Side-chain choices in a minibinder for a bacterial DUF6935 protein

How can a small helical protein match a surface where acidic and basic side chains lie among amides, aromatic rings and exposed backbone? Polar groups give up water when they are covered and need new partners, while nonpolar patches need a close fit. This is the problem posed by a site on a bacterial DUF6935 domain-containing protein.

The target sequence, which may be one domain of the protein: MSEITLNKLPKTLQELQAMPQAGLTNPEEVAALTVASLALYPENPSETEKMLDFLRGPRPLNGIDKQFIRDRFRGKEYLMRSYFSGSSPENNYTPVQPYRVVVLENAYSRSQIGEGYLNLYVVCSGADSPRPLKLRNKPSTGQWFLWEQQLLTGIRIPKEADPWA

The starting binder, 78 residues long: GEDREDRVLNIFLQLAFDPDELRDEGAIRRVRDLMAAEIGLTEGEFRQLLDFARRNDISDAAARPELEALFRRIMAAR

Here is the predicted structure of the unmutated complex.
Amino acid sequence: MSEITLNKLPKTLQELQAMPQAGLTNPEEVAALTVASLALYPENPSETEKMLDFLRGPRPLNGIDKQFIRDRFRGKEYLMRSYFSGSSPENNYTPVQPYRVVVLENAYSRSQIGEGYLNLYVVCSGADSPRPLKLRNKPSTGQWFLWEQQLLTGIRIPKEADPWA
Amino acid sequence: GEDREDRVLNIFLQLAFDPDELRDEGAIRRVRDLMAAEIGLTEGEFRQLLDFARRNDISDAAARPELEALFRRIMAAR
């Protein structure tokens, strides 16, 4: 288990690249930066896409990826708030500060490590289980890059947005 | 190739992790049509993945590797 503290969420690619975690050598930090980058999407989709391309390194988003992310966020601007400590459906996913992201491994996280893949899981206050992402290692630099993520799904609508609440 | 298969599998996984979408025929049809268009997945092959996801809680860490293995077997048999 790793608890990653983010003193501030980046609003631009330049801010992301200036963060202490932006060396991408710690895979738990890459997971936390992925959460922070996606958290900008409702405010600035195009900047989030640039930030995700940085985290993805040699494997930028394509049109399918961008359309998918857009479609998942439609009507669901709360999604990424659910990954920060203190958030819950009952408080409109309002996190405590400083922002904290909790990253887990399980018995299957390293099953593909020989191929350079690592599966990590992020605690989510709106889901029944922590939500996964997959990272890929670049051996020549020791960096971890975002390969795929399943962070935009299975998250309960907040009580405030529920018409039957 | 492999990269396209992984991207398309990721879209299926996001359907499968959402209990409401696993029962939403419109969402299912959109993902089925995308997988058919992008990687040539047949309706029967898609049904195998969907049936697995409905029978197993793939948010369970054990079930997800089994779904990925099923997908890879389907792709390898082609």
């Amino acid at each position: 288990m790793s608890e990653i503290t983010l003193n501030k969420l980046p609003k631009t690619l330049q801010e992301l690249q200036a963060m202490p975690q932006a060396g991408l050598t710690n895979p738990e930090e890459v997971a936390a930066l992925t959460v922070a980058s996606l958290a900008l999407y409702p405010e600035n989709p195009s900047e989030t896409e640039k930030m995700l391309d940085f985290l993805r390194g040699p494997r930028p988003l394509n049109g399918i990826d961008k359309q998918f992310i857009r479609d998942r966020f439609r009507g669901k601007e709360y999604l990424m708030r659910s990954y920060f400590s203190g958030s819950s459906p009952e408080n409109n996913y309002t996190p405590v500060q400083p922002y904290r992201v909790v990253v887990l491994e399980n018995a299957y996280s390293r099953s593909q490590i020989g191929e350079g893949y690592l599966n990590l899981y992020v605690v989510c206050s709106g889901a029944d289980s922590p939500r996964p992402l997959k990272l890929r290692n670049k051996p020549s630099t020791g960096q971890w890059f975002l390969w795929e993520q399943q962070l935009l799904t299975g998250i309960r609508i907040p009580k405030e947005a529920d018409p039957w609440a | 190739g492999e990269d396209r298969e992984d991207r398309v599998l990721n879209i299926f996984l996001q359907l499968a992790f959402d209990p409401d979408e696993l029962r939403d025929e419109g969402a299912i049809r959109r993902v089925r049509d995308l997988m058919a268009a992008e990687i040539g997945l047949t309706e029967g092959e898609f049904r195998q993945l969907l049936d697995f996801a409905r029978r197993n809680d793939i948010s369970d860490a054990a079930a997800r590797p089994e779904l990925e293995a099923l997908f890879r077997r389907i792709m390898a048999a082609r």

Every structure and binding outcome here comes from computation, and none from measurement. Each mutant is compared with the reference, the best design so far, which at first is the starting binder. Substitutions are always in the binder, and target residues are identified as such.

Problem: P65, in binder helix 5, rests against target Y108. What does P65F do?

Solution: It brings a predicted gain, and this mutant becomes the reference. F65 keeps the contact with target Y108 and also reaches target S111. The broad ring probably covers more of this patch, and replacing proline may also suit the helix.

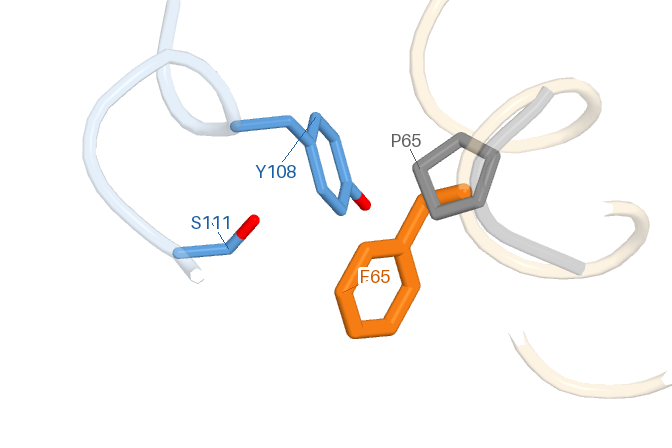
P65F beside target Y108 and S111, with the old side chain gray, the new one orange and target residues blue, as in all close-ups. Throughout, dashed lines are the polar contacts of just the one model drawn; the description keeps to bonds found in a majority of the models.

Problem: E21, in binder helix 2, forms a salt bridge with target R72. What follows when E21K reverses its charge?

Solution: The predicted loss is large, so E21 stays. The mutant cannot be placed on the target with confidence, leaving its contacts unknown. A likely cause is that attraction to the target arginine turns into repulsion.

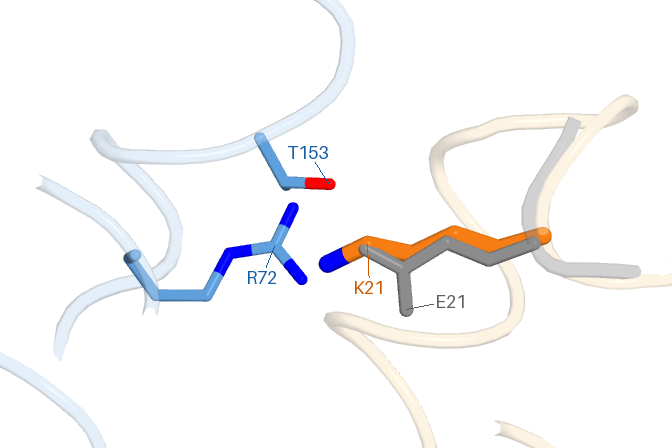
E21K laid onto the earlier design's pose, with target R72 and T153.

Problem: N10, in binder helix 1, hydrogen-bonds to target E148 and Q150 and lies against the former. How does N10H compare?

Solution: Predicted binding is about the same, and N10 is retained. The histidine touches target K134, E148 and Q150, and bonds to Q150 through both side chain and backbone. In this setting, the added contacts may offset the lost hydrogen bond to target E148.

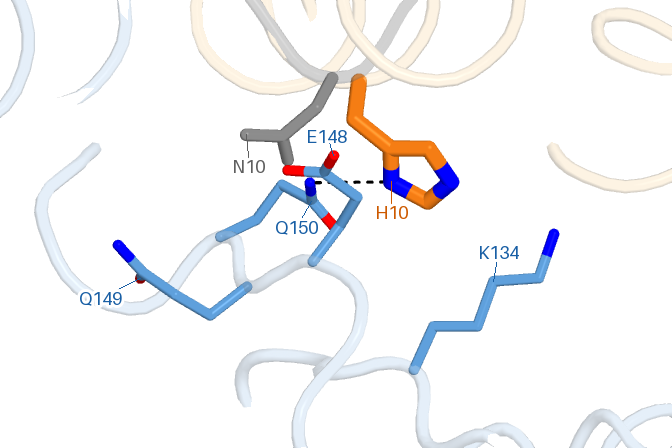
N10H with target K134, E148, Q149 and Q150.

Problem: Binder loop residue S59 only grazes target S129 and R131, while A62 in helix 5 meets target Y108. What comes of S59T and A62E together?

Solution: The pair makes little predicted difference and is set aside. Both positions keep their former contacts, though binder F17 stops leaning on target R131. Neither new side chain finds a new partner, which may explain the result, but their separate effects are unknown.

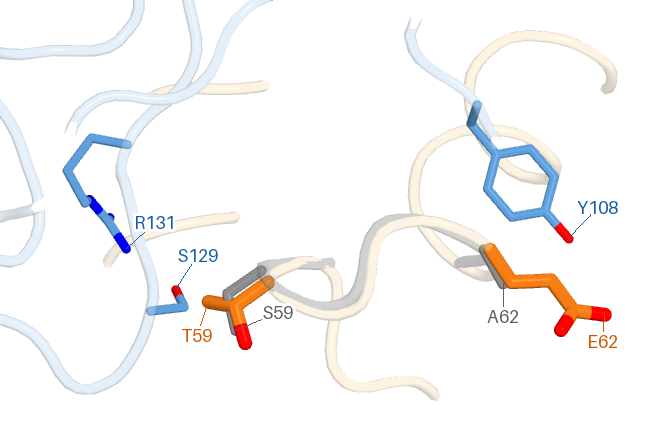
S59T and A62E with target Y108, S129 and R131.

Problem: R7, in binder helix 1, forms a salt bridge with target D65, bonds to the backbone of target P60 and lies along target R59 and N62. It also sits near the like charges of target R56 and R59. How does R7Y fare?

Solution: It is predicted to impair binding severely, and R7 remains. Tyrosine gives up the whole polar network and touches only target I64. A rigid, bulky ring seems unable to satisfy this cluster of polar groups, whatever repulsion it relieves.

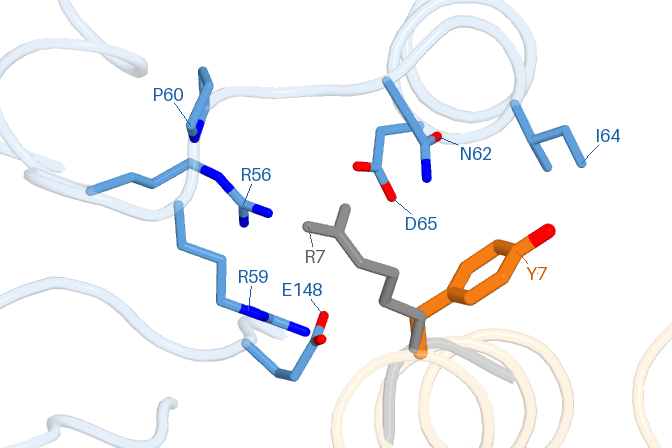
R7Y with target R56, R59, P60, N62, I64, D65 and E148.

Problem: R4, also in binder helix 1, has no consistent contact with the target. Does R4M matter?

Solution: A large predicted gain makes this mutant the reference. M4 settles against target I64, and binder N10 adds a hydrogen bond to the backbone of target Q149. The benefit need not come from the new packing: it may lie in removing an unpaired positive charge from a stretch of helix that approaches target arginines.

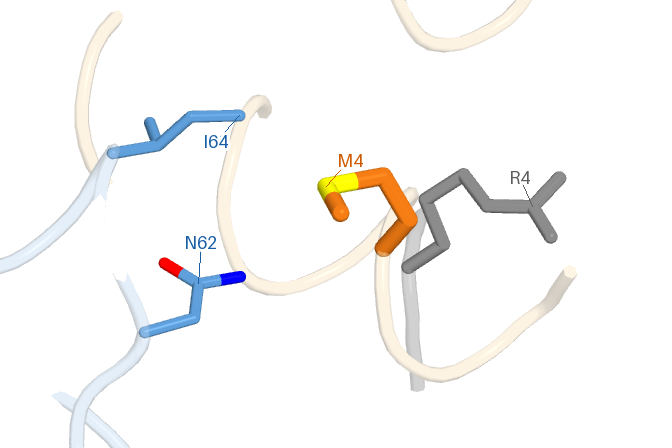
R4M with target N62 and I64.

Problem: Binder A62 sets its methyl group against target Y108. What happens with the long, basic side chain of A62K?

Solution: The prediction hardly moves, so alanine stays. Lysine touches the same target tyrosine and nothing new. Since glutamate was also tolerated here as part of a pair, this contact appears to care little about charge.

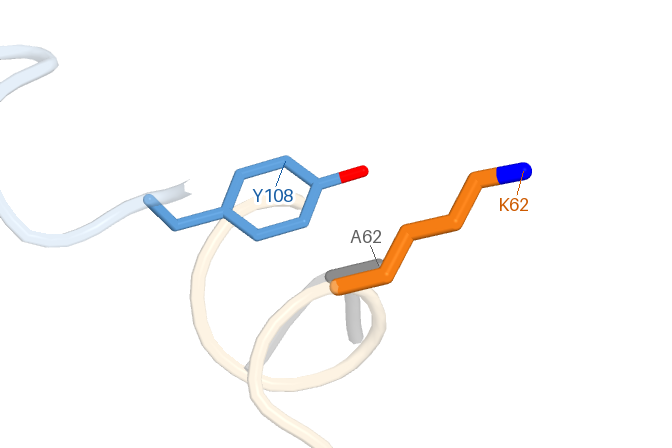
A62K with target Y108.

Problem: Binder M4 now lies against target I64. What is the effect of trimming it with M4A?

Solution: Predicted binding holds about level, and the reference keeps M4. Alanine has no steady target contact. Binder R7 shifts onto target I64, losing its packing with target R59 and its bond to target P60, while binder R64 loses a bond to target N119. That alanine serves about as well as methionine suggests the earlier gain came mostly from removing arginine.

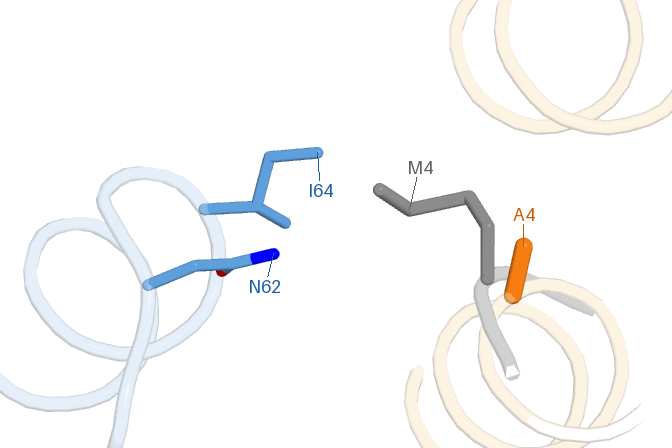
M4A with target N62 and I64.

Problem: With M4 in place, binder N10 bonds to the backbone of target Q149 as well as to target E148 and Q150. What does N10H do in this reference?

Solution: This time there is a predicted loss, and N10 is kept. Histidine still bonds to target Q150, but not to E148 or Q149. Elsewhere, binder R64 loses its bond to target Q150, and binder E68 its salt bridge with target K134. The ring may disturb neighbouring contacts, so that its cost depends on the rest of the design.

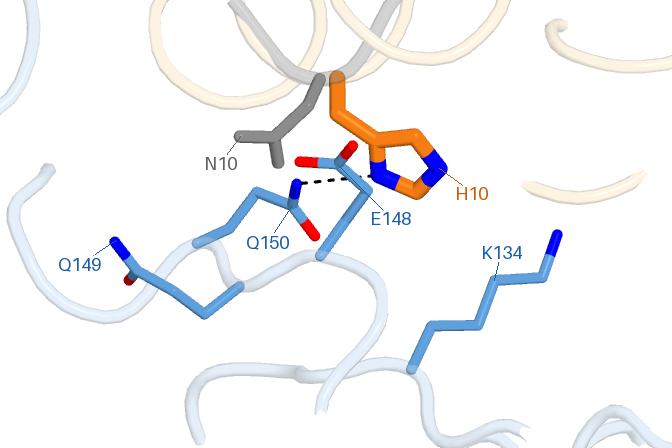
N10H in the M4 background, with target K134, E148, Q149 and Q150.

Problem: Binder R7 still pairs with target D65 and contacts target R59, P60 and N62. Where does the much smaller side chain of R7S leave the design?

Solution: It leaves predicted binding roughly unchanged, and R7 carries on. Serine hydrogen-bonds to target R59, N62 and D65. Set beside the tyrosine mutant, this suggests that the position needs a polar group able to engage this cluster, with positive charge optional.

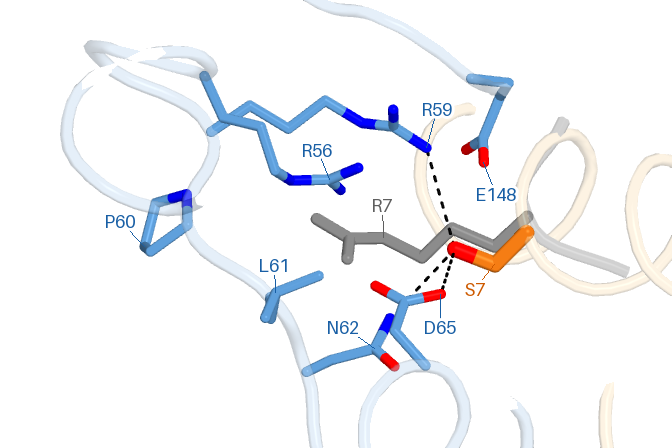
R7S with target R56, R59, P60, L61, N62, D65 and E148.

Problem: E2, near the beginning of binder helix 1, makes no lasting target contact. What does the charge reversal E2R bring?

Solution: It is predicted to improve binding and is carried into the new reference. R2 forms a salt bridge with target E115, bonds to target Q112 and lies on target Y117, while binder E68 also gains a bond to target Q112. Reaching an acid and an aromatic ring probably outweighs coming near the positive charge of target K134.

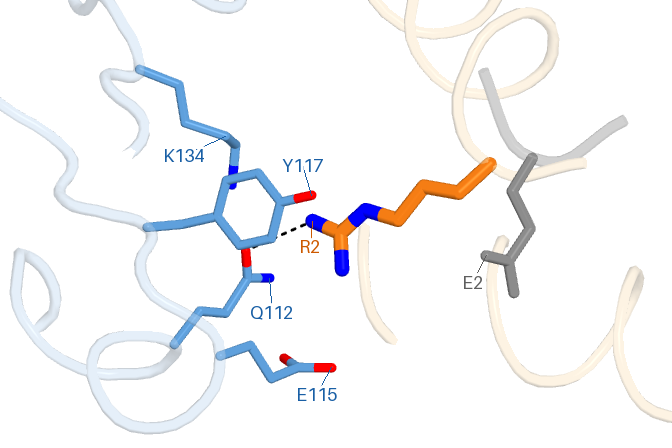
E2R with target Q112, E115, Y117 and K134.

Problem: E68, in binder helix 5, bonds to target Q112 and pairs with target K134. What if E68D shortens it by a methylene group?

Solution: No clear predicted change results, and E68 stays. Aspartate keeps the hydrogen bond but loses the salt bridge, and binder R64 comes away from target P132. That bridge apparently adds little, as is common for charge pairs that compete with water.

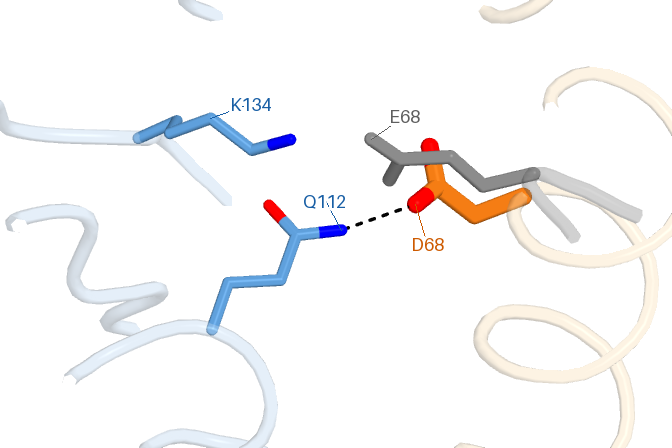
E68D with target Q112 and K134.

Problem: The amide of binder N10 bonds to target E148, Q150 and the Q149 backbone. How does the design respond to N10R?

Solution: The substitution is predicted to impair binding and is dropped. Arginine forms salt bridges with target D65 and E148 and touches target F68 and Q150, but the asparagine's hydrogen bonds go, as does the bond from binder Q14 to the backbone of target L152. Fitting a long, charged side chain here may cost more than the salt bridges return.

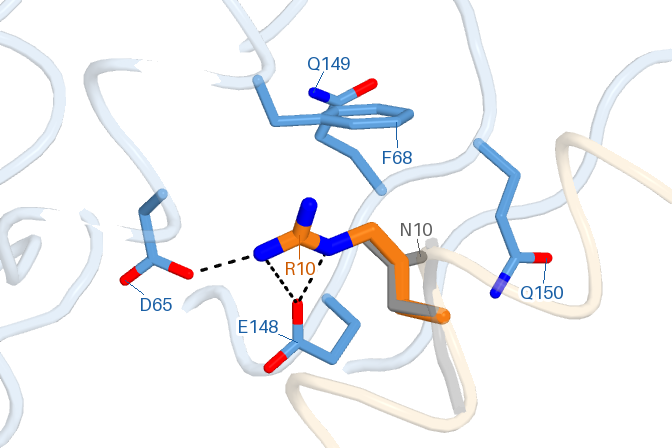
N10R with target D65, F68, E148, Q149 and Q150.

Problem: F17, at the end of binder helix 1, lies against target R131, P132 and T153, and A61 in helix 5 touches target Y108. What do F17M and A61P do together?

Solution: They yield a predicted gain, and both enter the reference. M17 fits against target P132, Q150 and T153, with a backbone hydrogen bond to target R131, while P61 spans target N106, Y108 and Y121. Binder S59 gains a bond to target R131, and binder R7 presses against target D65. However, binder N10 loses its bond to target Q149, and binder R64 nears the like charge of target K134. Methionine's flexibility or proline's wider contact could be responsible, but neither is tested alone.

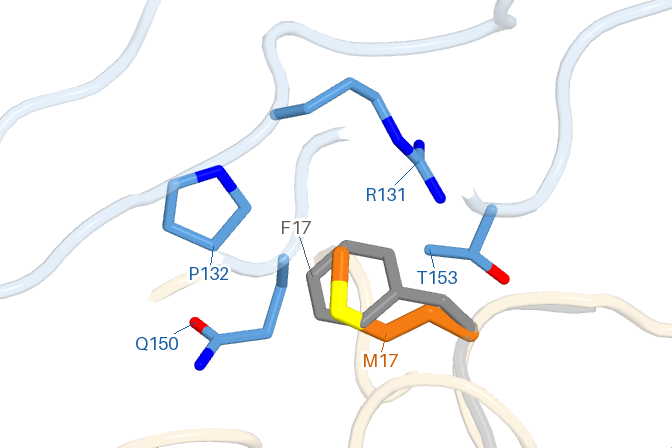
F17M with target R131, P132, Q150 and T153.

Problem: D18, in the binder loop after helix 1, sits against target G154. What does removing its charge with D18N do?

Solution: The mutant is predicted to bind much like the reference, which keeps D18. Asparagine makes the same contact, so the negative charge seems unimportant to it.

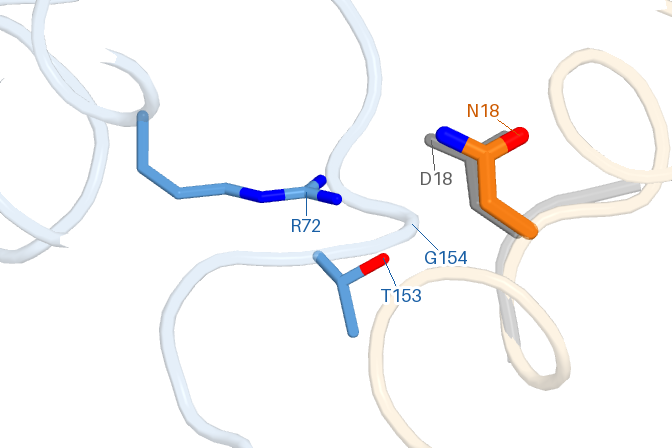
D18N with target R72, T153 and G154.

Problem: Binder N10 now bonds to target E148 and Q150. What happens when N10Q lengthens the side chain but keeps the amide?

Solution: The predicted effect is negligible, and N10 remains. Glutamine lies against target E148 without either hydrogen bond, and binder R64 is no longer close to target K134. Those bonds thus seem dispensable here, and the losses with histidine and arginine may have more to do with shape or charge.

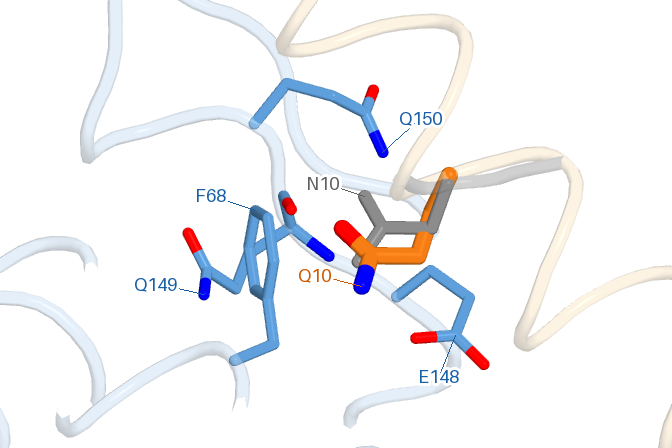
N10Q with target F68, E148, Q149 and Q150.

Problem: R64, in binder helix 5, bonds to target N119 and Q150, rests on target P132 and lies near target K134. How does the aromatic substitution R64F compare?

Solution: The two come out about even in predicted binding, so R64 is kept. Phenylalanine lies against target P132 and Q150. Binder N10 regains its bond to target Q149, and binder F65 moves from target S111 to N119. Nonpolar contact and relief from repulsion may balance the lost hydrogen bonds.

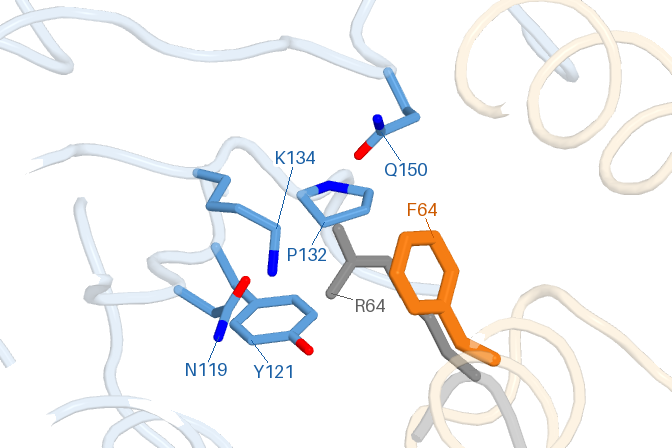
R64F with target N119, Y121, P132, K134 and Q150.

Problem: Binder loop residue S59 now hydrogen-bonds to target R131. What comes of the longer reach of S59Q?

Solution: Neither a gain nor a loss is predicted, and S59 stays. Glutamine bonds to both target S129 and R131, but binder M17 loses contact with target Q150 and T153, and binder R64 moves away from target K134. The added bond may simply be traded for packing nearby.

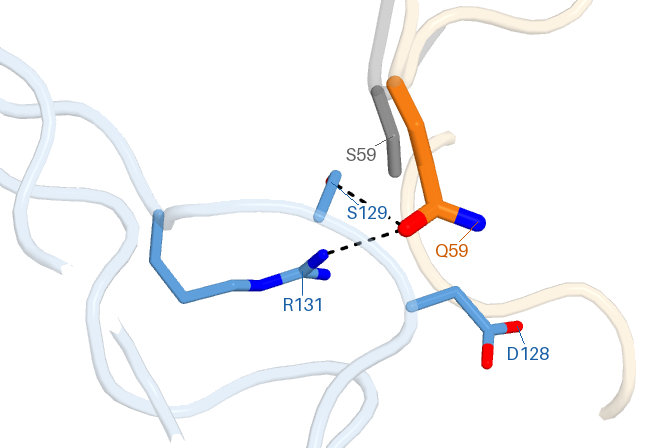
S59Q with target D128, S129 and R131.

The best design overall is the reference carrying E2R, R4M, F17M, A61P and P65F. It shows a large predicted gain over the starting binder, and its interface is modelled with confidence.

Its sequence: GRDMEDRVLNIFLQLAMDPDELRDEGAIRRVRDLMAAEIGLTEGEFRQLLDFARRNDISDPAARFELEALFRRIMAAR

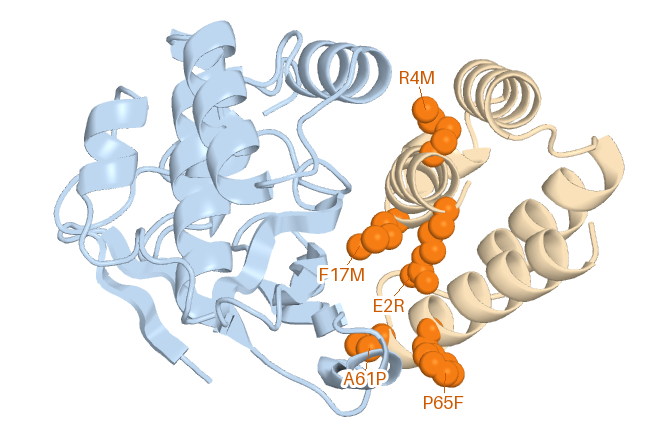
The whole final complex, with the target pale blue, the binder pale orange and side chains that differ from the start as orange spheres.

What, then, does this target want from a binder? The predictions favor an interface carried by helices 1 and 5, supported by an acid at binder position 21 facing target R72. Along helix 1, they favor arginine at 2 for target E115 and Y117, an uncharged residue such as methionine or alanine at 4, arginine or serine at 7 for the polar cluster around target D65, and a neutral amide at 10. Binder D3, D6, I11, L13 and Q14 also line this face, meeting target R59, F68 and the stretch from W147 to T153, though no mutant tests them.

In helix 5, the predictions favor phenylalanine at 65 against target Y108, and proline at 61 on the same patch when accompanied by methionine at 17 in helix 1. Binder positions 18, 59, 62, 64 and 68 tolerate the alternatives tried. The choices to avoid, by these predictions, are lysine at 21, tyrosine at 7, arginine at 4, and arginine or histidine at 10, although the cost of histidine depends on its surroundings.